The target is a nitroreductase family deazaflavin-dependent oxidoreductase.

Target sequence: MPNYLKPPFVTSRIVNPLISTLRLAPVLGTRGRRSGEWRRVPVNVLELGDSIYLVAPRGYTHWARNLLANPEVELRRAGRTERFQAQPVPVEARLPLISAYLEKWGGNGGVKEQFGQLPDPADHPAFRLVRSP

Starting minibinder: SIEESAKKLLKALRDNGNPDLADEIERLLKAKDYFGAYKVIKKNVNFSFGQDLSPAEFKIWELLAKLAREVARHLLRIIRDFFRKQ

Computed backbone of the complex, before any changes:
């Protein structure tokens, strides 16, 4: 339960972003394609039901290509590290994920512009994270 | 503290070819323009999302994120104290 009432429109536009900043950002670990070394990248994750998804707004960047070559994932959130296997999402299934991603993260700087510059879902690799046994 | 976290961040920025950003953050903090500093720092935290970072770049991102949280916490305390005086 919140410990104070939501402020007027002006204060909620200032206070809510500050509160959001206090959260630790998720960090994705991928394996380099030849070296096997961990590579770290801050990400916005998408949670739908019990599933965690990654969507690449910038397109086929190194982390996305690393996951296509080696699906091993570490995800650091709130001081905990969990391991997954990245399961690629086929192009025809990406639109609902992109829509949900934009709904949740589209207010973050640059995200809407990145999808606007690459409007084709084929340019946005996406992955379902499957927990490792 | 803000002062300790800023010292580490500014050194890392200058050591890794980002002196203009370091100068801007330092100027804002010295002027006690914490909301200005927050906006600059947060913009640079957000810019790194989805980018593959070298170890040095990742350390800078962690320092930016840490300072952003400390400045945000300070701003929230100021706002809370203002409303308590109402």
């Amino acid at each position: 339960m919140p410990n104070y009432l939501k402020p007027p429109f002006v204060t909620s536009r200032i206070v809510n972003p500050l509160i959001s900043t206090l959260r630790l950002a998720p960090v994705l670990g991928t394996r380099g394609r030849r070296s096997g070394e961990w590579r770290r990248v801050p990400v916005n994750v998408l949670e739908l039901g019990d599933s965690i998804y990654l969507v690449a707004p910038r397109g086929y960047t190194h982390w996305a290509r690393n996951l296509l070559a080696n699906p091993e994932v570490e995800l650091r959130r709130a001081g905990r590290t969990e391991r997954f296997q990245a399961q690629p999402v086929p192009v025809e299934a990406r639109l609902p994920l992109i829509s949900a991603y934009l709904e949740k993260w589209g207010g973050n700087g640059g995200v809407k512009e990145q999808f606007g510059q690459l409007p084709d879902p084929a340019d946005h690799p996406a992955f379902r994270l499957v927990r490792s046994p | 503290s803000i002062e300790e976290s800023a010292k580490k961040l500014l050194k890392a920025l200058r050591d890794n070819g980002n002196p203009d950003l370091a100068d801007e953050i330092e100027r804002l903090l010295k002027a006690k323009d914490y909301f200005g500093a927050y906006k600059v720092i947060k913009k640079n935290v957000n810019f790194s999302f989805g980018q593959d970072l070298s170890p040095a770049e990742f350390k800078i991102w962690e320092l930016l994120a840490k300072l952003a949280r400390e400045v945000a916490r300070h701003l929230l305390r100021i706002i809370r104290d203002f409303f308590r005086k109402q």

All structures and binding outcomes here are computed predictions, and none has been measured.

Once G50F and F58D are introduced, the predicted interaction between binder and target weakens sharply. The binder's loop residue Gly50 originally hydrogen-bonds through its backbone to the target's Pro42 and Trp63, while Phe58 in helix 4 rests against the target's Val27 and Arg40. The variant has no reliable docked position. A bulky ring may crowd the loop, or aspartate may fail to replace the helix's nonpolar contact, but this step cannot separate the two.

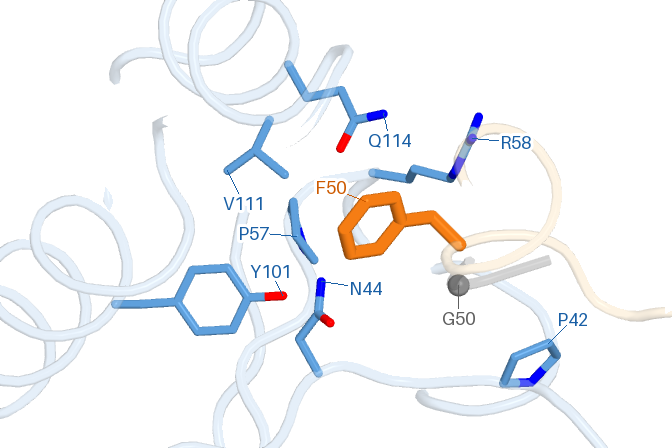
G50F, overlaid on the earlier design's pose near the target's Pro42, Pro57 and Tyr101, with the old side chain in gray, the new one in orange and target residues in blue. Here and below, any dashes link polar atoms that lie close in one sampled model; the discussion ignores those that don't recur across predictions.

Once E62Y is in the sequence, predicted affinity is lower. Glu62, in the binder's helix 4, forms a salt bridge with the target's Arg76. Tyrosine has no negative charge and finds no lasting contact in exchange, which probably explains the loss. The starting design stays in place.

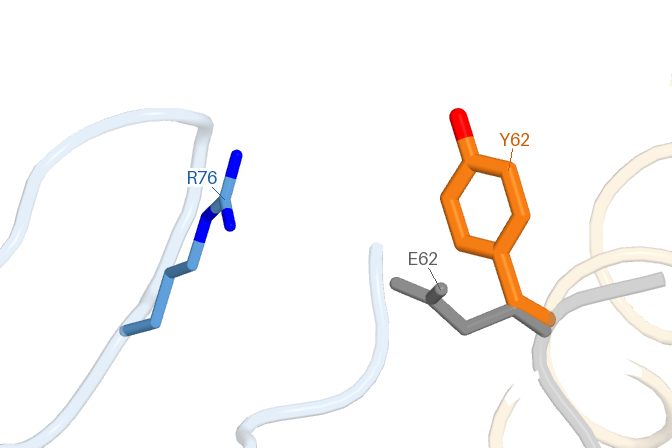
E62Y beside the target's Arg76.

With G50N in place, predicted binding rises. Asn50 keeps glycine's backbone hydrogen bonds, and its side chain now lies against the target's Pro57 and hydrogen-bonds to Tyr101. Nearby, the binder's Leu53 gains a backbone hydrogen bond to the target's Arg39. A short polar side chain seems to fill unused space and reach a partner without disturbing the loop. This becomes the best design so far, and G50N is carried forward.

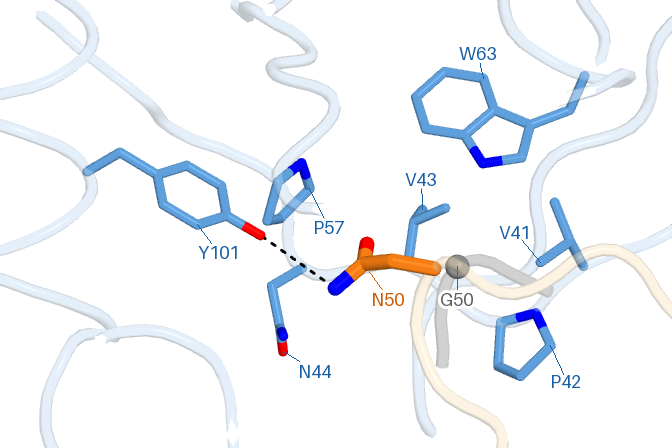
G50N among the target's Pro42, Pro57, Trp63 and Tyr101.

Once F58K and L76I are introduced, the modelled interaction becomes much weaker. Both mutations lie in the binder's helix 4, where Phe58 covers the target's Val27, Arg40 and Pro42, and Leu76 meets its Val15, Leu18, Ile19 and Leu22. The variant cannot be placed with confidence. Lysine near an arginine is chemically the harsher change, although this pair alone does not show which mutation is responsible.

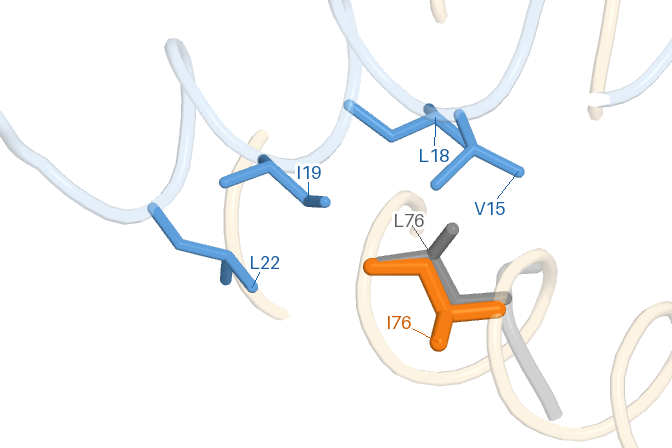
L76I with the target's Val15, Leu18, Ile19 and Leu22.

Once N50Q and I79V are in the sequence, affinity is expected to be far lower. The binder's Gln50 retains asparagine's contacts, adds packing against the target's Val43, and hydrogen-bonds to the backbone of Asn44 and Val55. In helix 4, shortening Ile79 to valine leaves it only grazing the target's Val15 and Ile14. The longer glutamine may fit with strain, or the lost hydrophobic contact may matter. Either way, extra hydrogen bonds do not guarantee a better design.

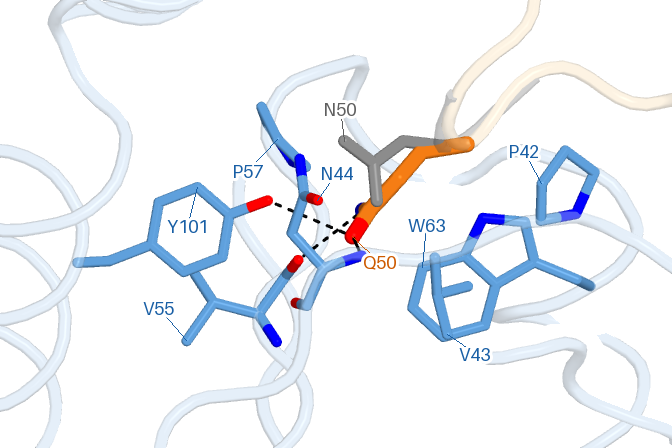
N50Q surrounded by the target's Pro42, Val43, Asn44, Val55 and Tyr101.

With N50L in place, computed binding falls. Leucine is close to asparagine in size and packs against the target's Val43 and Pro57, but the hydrogen bonds to Tyr101 and Trp63 disappear. The binder's neighboring Phe49 also loses its backbone bond to the target's Arg58, while Leu53 picks up contact with Val41. The site appears to need polarity as well as a fitting shape.

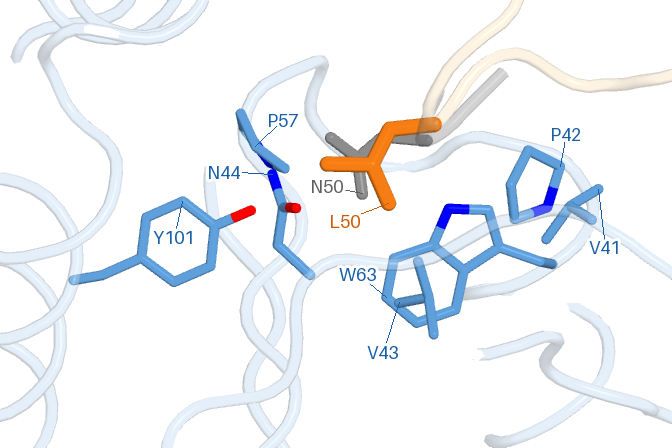
N50L near the target's Val43, Pro57, Trp63 and Tyr101.

Once F49M and N50H are introduced, the predicted interaction weakens. In the binder's loop, Met49 keeps most of phenylalanine's contacts but misses the target's Ala25. His50 preserves asparagine's hydrogen bonds and extends to the target's Val43 and Asn44. Elsewhere, the binder's Lys42, Asp52 and Leu53 lose contacts with the target's Thr21, Thr61 and Arg39, respectively. The ring may be accommodated at its neighbors' expense, though methionine could also contribute.

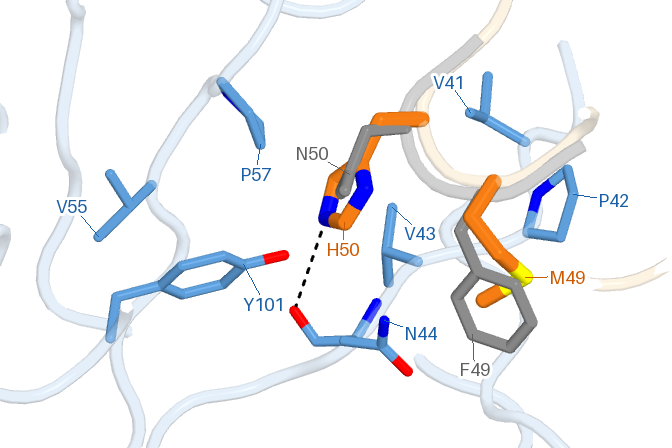
N50H and F49M with the target's Pro42, Val43, Asn44, Pro57 and Tyr101.

Once Y38W and N50D are in the sequence, predicted affinity is about the same. The binder's Asp50 reproduces the contacts of asparagine, whose shape it shares. In helix 3, Tyr38 packs against the target's Leu18 and Thr21 and hydrogen-bonds to Thr21 and the backbone of Pro17. Tryptophan keeps the Leu18 contact and the Thr21 bond, but lies against Pro17 instead of bonding to it. Both changes look tolerated, unless their effects cancel, and neither is adopted here.

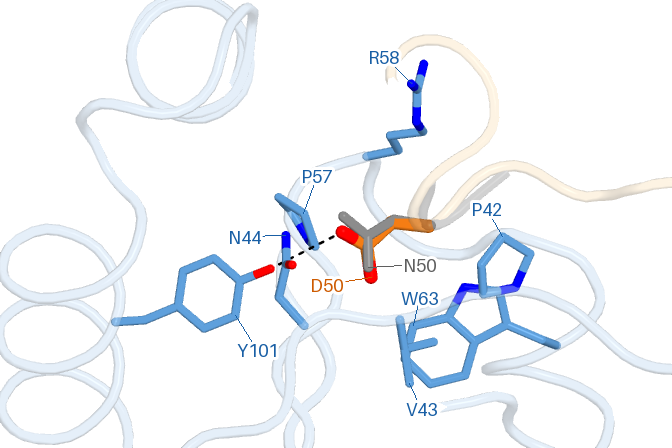
N50D among the target's Pro42, Pro57, Trp63 and Tyr101.

With F47S and Q51L in place, modelled binding stays roughly level. The binder's residue 47, in helix 3, bonds to the target's Arg58 through its backbone, which serine does as readily as phenylalanine. In the loop, Leu51 leans on Arg58 just as glutamine does. Neither contact seems to depend on the original side chain, and the best design so far is unchanged.

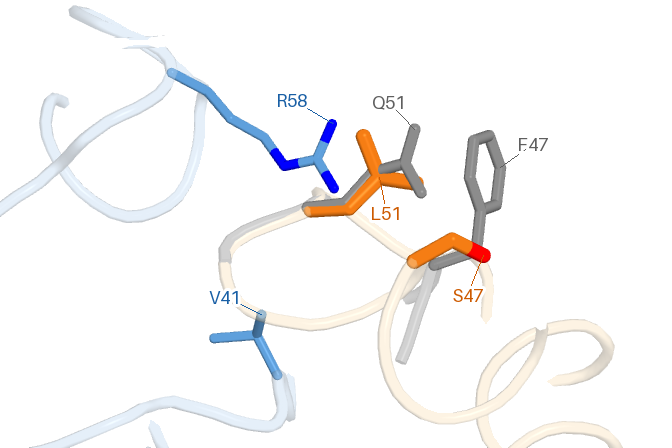
Q51L and F47S near the target's Val41 and Arg58.

Once L76I is introduced alone, the predicted interaction persists essentially unaltered. The binder's Ile76 loses touch with the target's Val15 but still covers Leu18, Ile19 and Leu22, so this hydrophobic patch appears to accept either isomer. That points to F58K as the likely cause of the earlier large drop when the two were paired. Leu76 is retained.

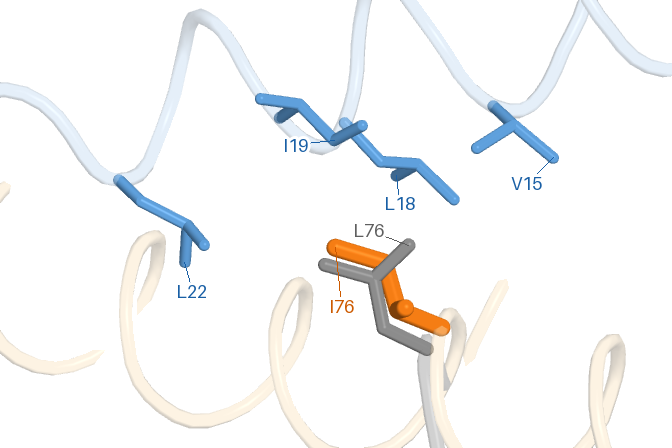
L76I against the target's Val15, Leu18, Ile19 and Leu22.

Once Y38W and N46D are in the sequence, expected affinity is higher. The binder's Trp38 again packs against the target's Pro17 and Leu18 and hydrogen-bonds to Thr21. Also in helix 3, Asn46 has no stable target contact, and aspartate there merely brushes the target's Gly109. The contacts do not clearly explain the gain, and since neither mutation is tested alone, the credit belongs to the pair. Both join G50N in the best design so far.

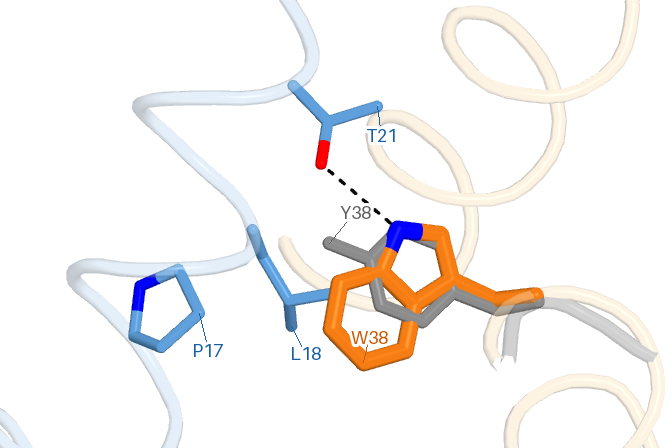
Y38W beside the target's Pro17, Leu18 and Thr21.

With S48R and F49M in place, predicted binding holds about level. The binder's residue 48, in helix 3, only skims the target as serine or arginine. Met49 still covers the target's Ala25, Pro42 and Val43, but no longer Asn44, whose backbone now bonds to the binder's Asn50. The binder's Phe83 also reaches the target's Val10, while Asp52 leaves Thr61 and the Glu62 salt bridge is lost. Gains may offset losses, so that bridge is apparently not indispensable. Neither mutation is kept.

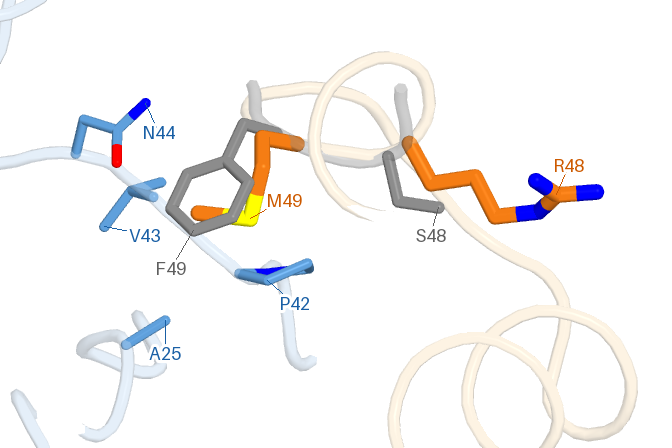
F49M and S48R with the target's Ala25, Pro42, Val43 and Asn44.

Once L53I is introduced, the computed interaction weakens. The binder's loop residue Leu53 packs against the target's Pro42, whereas isoleucine makes only glancing contact with Arg39, Arg40 and Pro42. Branching closer to the backbone probably keeps it from reaching the proline as well. The same swap that is tolerated at position 76 is costly here, so Leu53 stays.

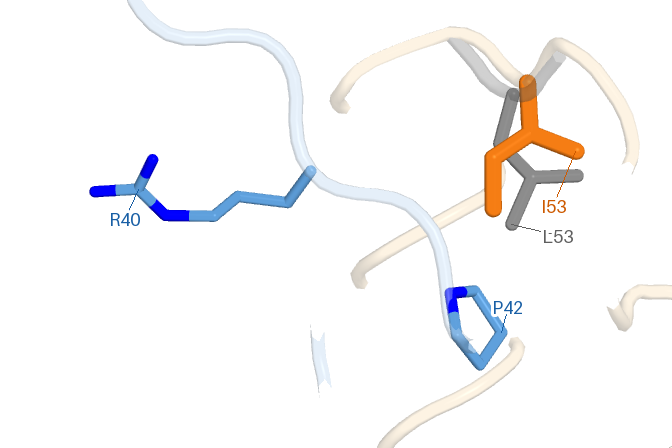
L53I near the target's Arg40 and Pro42.

Once F49M and Q51A are in the sequence, predicted affinity is essentially unchanged. The binder's Met49 again gives up the target's Asn44 as Asn50 bonds to that residue's backbone, and Ala51 still touches the target's Arg58. Methionine seems an adequate hydrophobic substitute, which makes N50H the likelier cause of the earlier decline with F49M, although that step had a different background. The best design so far stands.

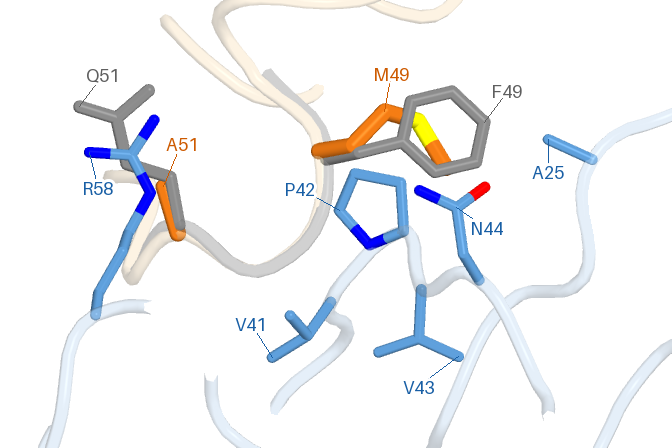
F49M and Q51A with the target's Ala25, Pro42, Val43, Asn44 and Arg58.

With A72R and R73F in place, modelled binding falls steeply. In the binder's helix 4, the small Ala72 sits against the target's Leu18 and Thr21. Arginine there bonds to the Leu18 backbone and packs against Leu18 and Leu22, while Phe73 loses even the faint contact that Arg73 has with Leu22. The binder's Trp38, Arg69 and Leu76 also lose contacts with the target's Thr21, Leu22 and Val15, respectively. A long charged side chain at position 72 may push the helices apart, though its effect is not isolated.

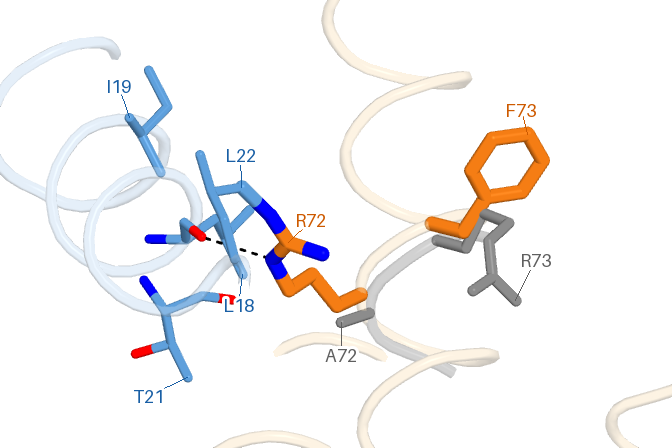
A72R and R73F facing the target's Leu18, Ile19, Thr21 and Leu22.

Once Q51A is introduced alone, the predicted interaction remains much the same. Alanine keeps the contact with the target's Arg58. The binder's Leu53 shifts from the target's Pro42 to Val41, which Phe58 now also touches. Glutamine's amide apparently adds little, but removing it brings no advantage, so Gln51 stays.

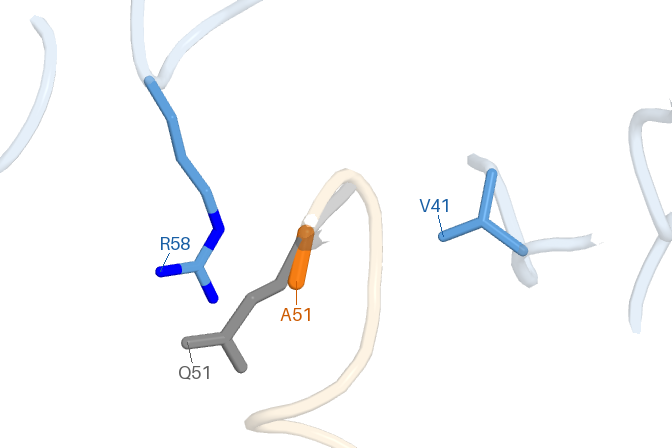
Q51A near the target's Val41 and Arg58.

The best design overall carries Y38W, N46D and G50N. It has a confidently modelled interface and is predicted to bind far better than the starting design.

Final sequence: SIEESAKKLLKALRDNGNPDLADEIERLLKAKDYFGAWKVIKKNVDFSFNQDLSPAEFKIWELLAKLAREVARHLLRIIRDFFRKQ

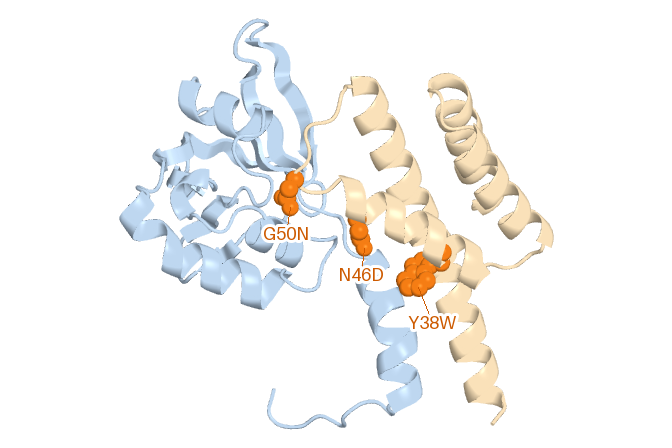
The whole final complex, with the target in pale blue, the binder in pale orange and the side chains that differ from the start as orange spheres.

Against this target, the predictions favor a binder loop that hydrogen-bonds through its backbone to the target's Pro42, Arg58 and Trp63, with a short polar side chain at position 50 reaching Tyr101. Asparagine has the clearest support, and aspartate appears tolerated. Leucine is unfavorable there, and glutamine, histidine and phenylalanine each appear only in pairs that fare worse.

Around the target's Ala25, Val27 and Pro42, the predictions favor nonpolar coverage: phenylalanine or methionine at binder position 49, leucine rather than isoleucine at 53, and phenylalanine at 58, where both charged replacements occur in variants that lose their pose. Trp61 and Asp52 also contribute contacts but are untested. Glutamate is preferred to tyrosine at 62, opposite the target's Arg76.

Along the target's helix from Val15 to Leu22, the favored binder surface has Trp38, accompanied by Asp46 further along helix 3, a small Ala72, leucine or isoleucine at 76, and Leu75 and Ile79 left in place. Binder positions 47, 48 and 51 appear permissive. The changes to avoid are those that put charge on the hydrophobic patches or add bulk where the fit is already close, even when they offer new hydrogen bonds.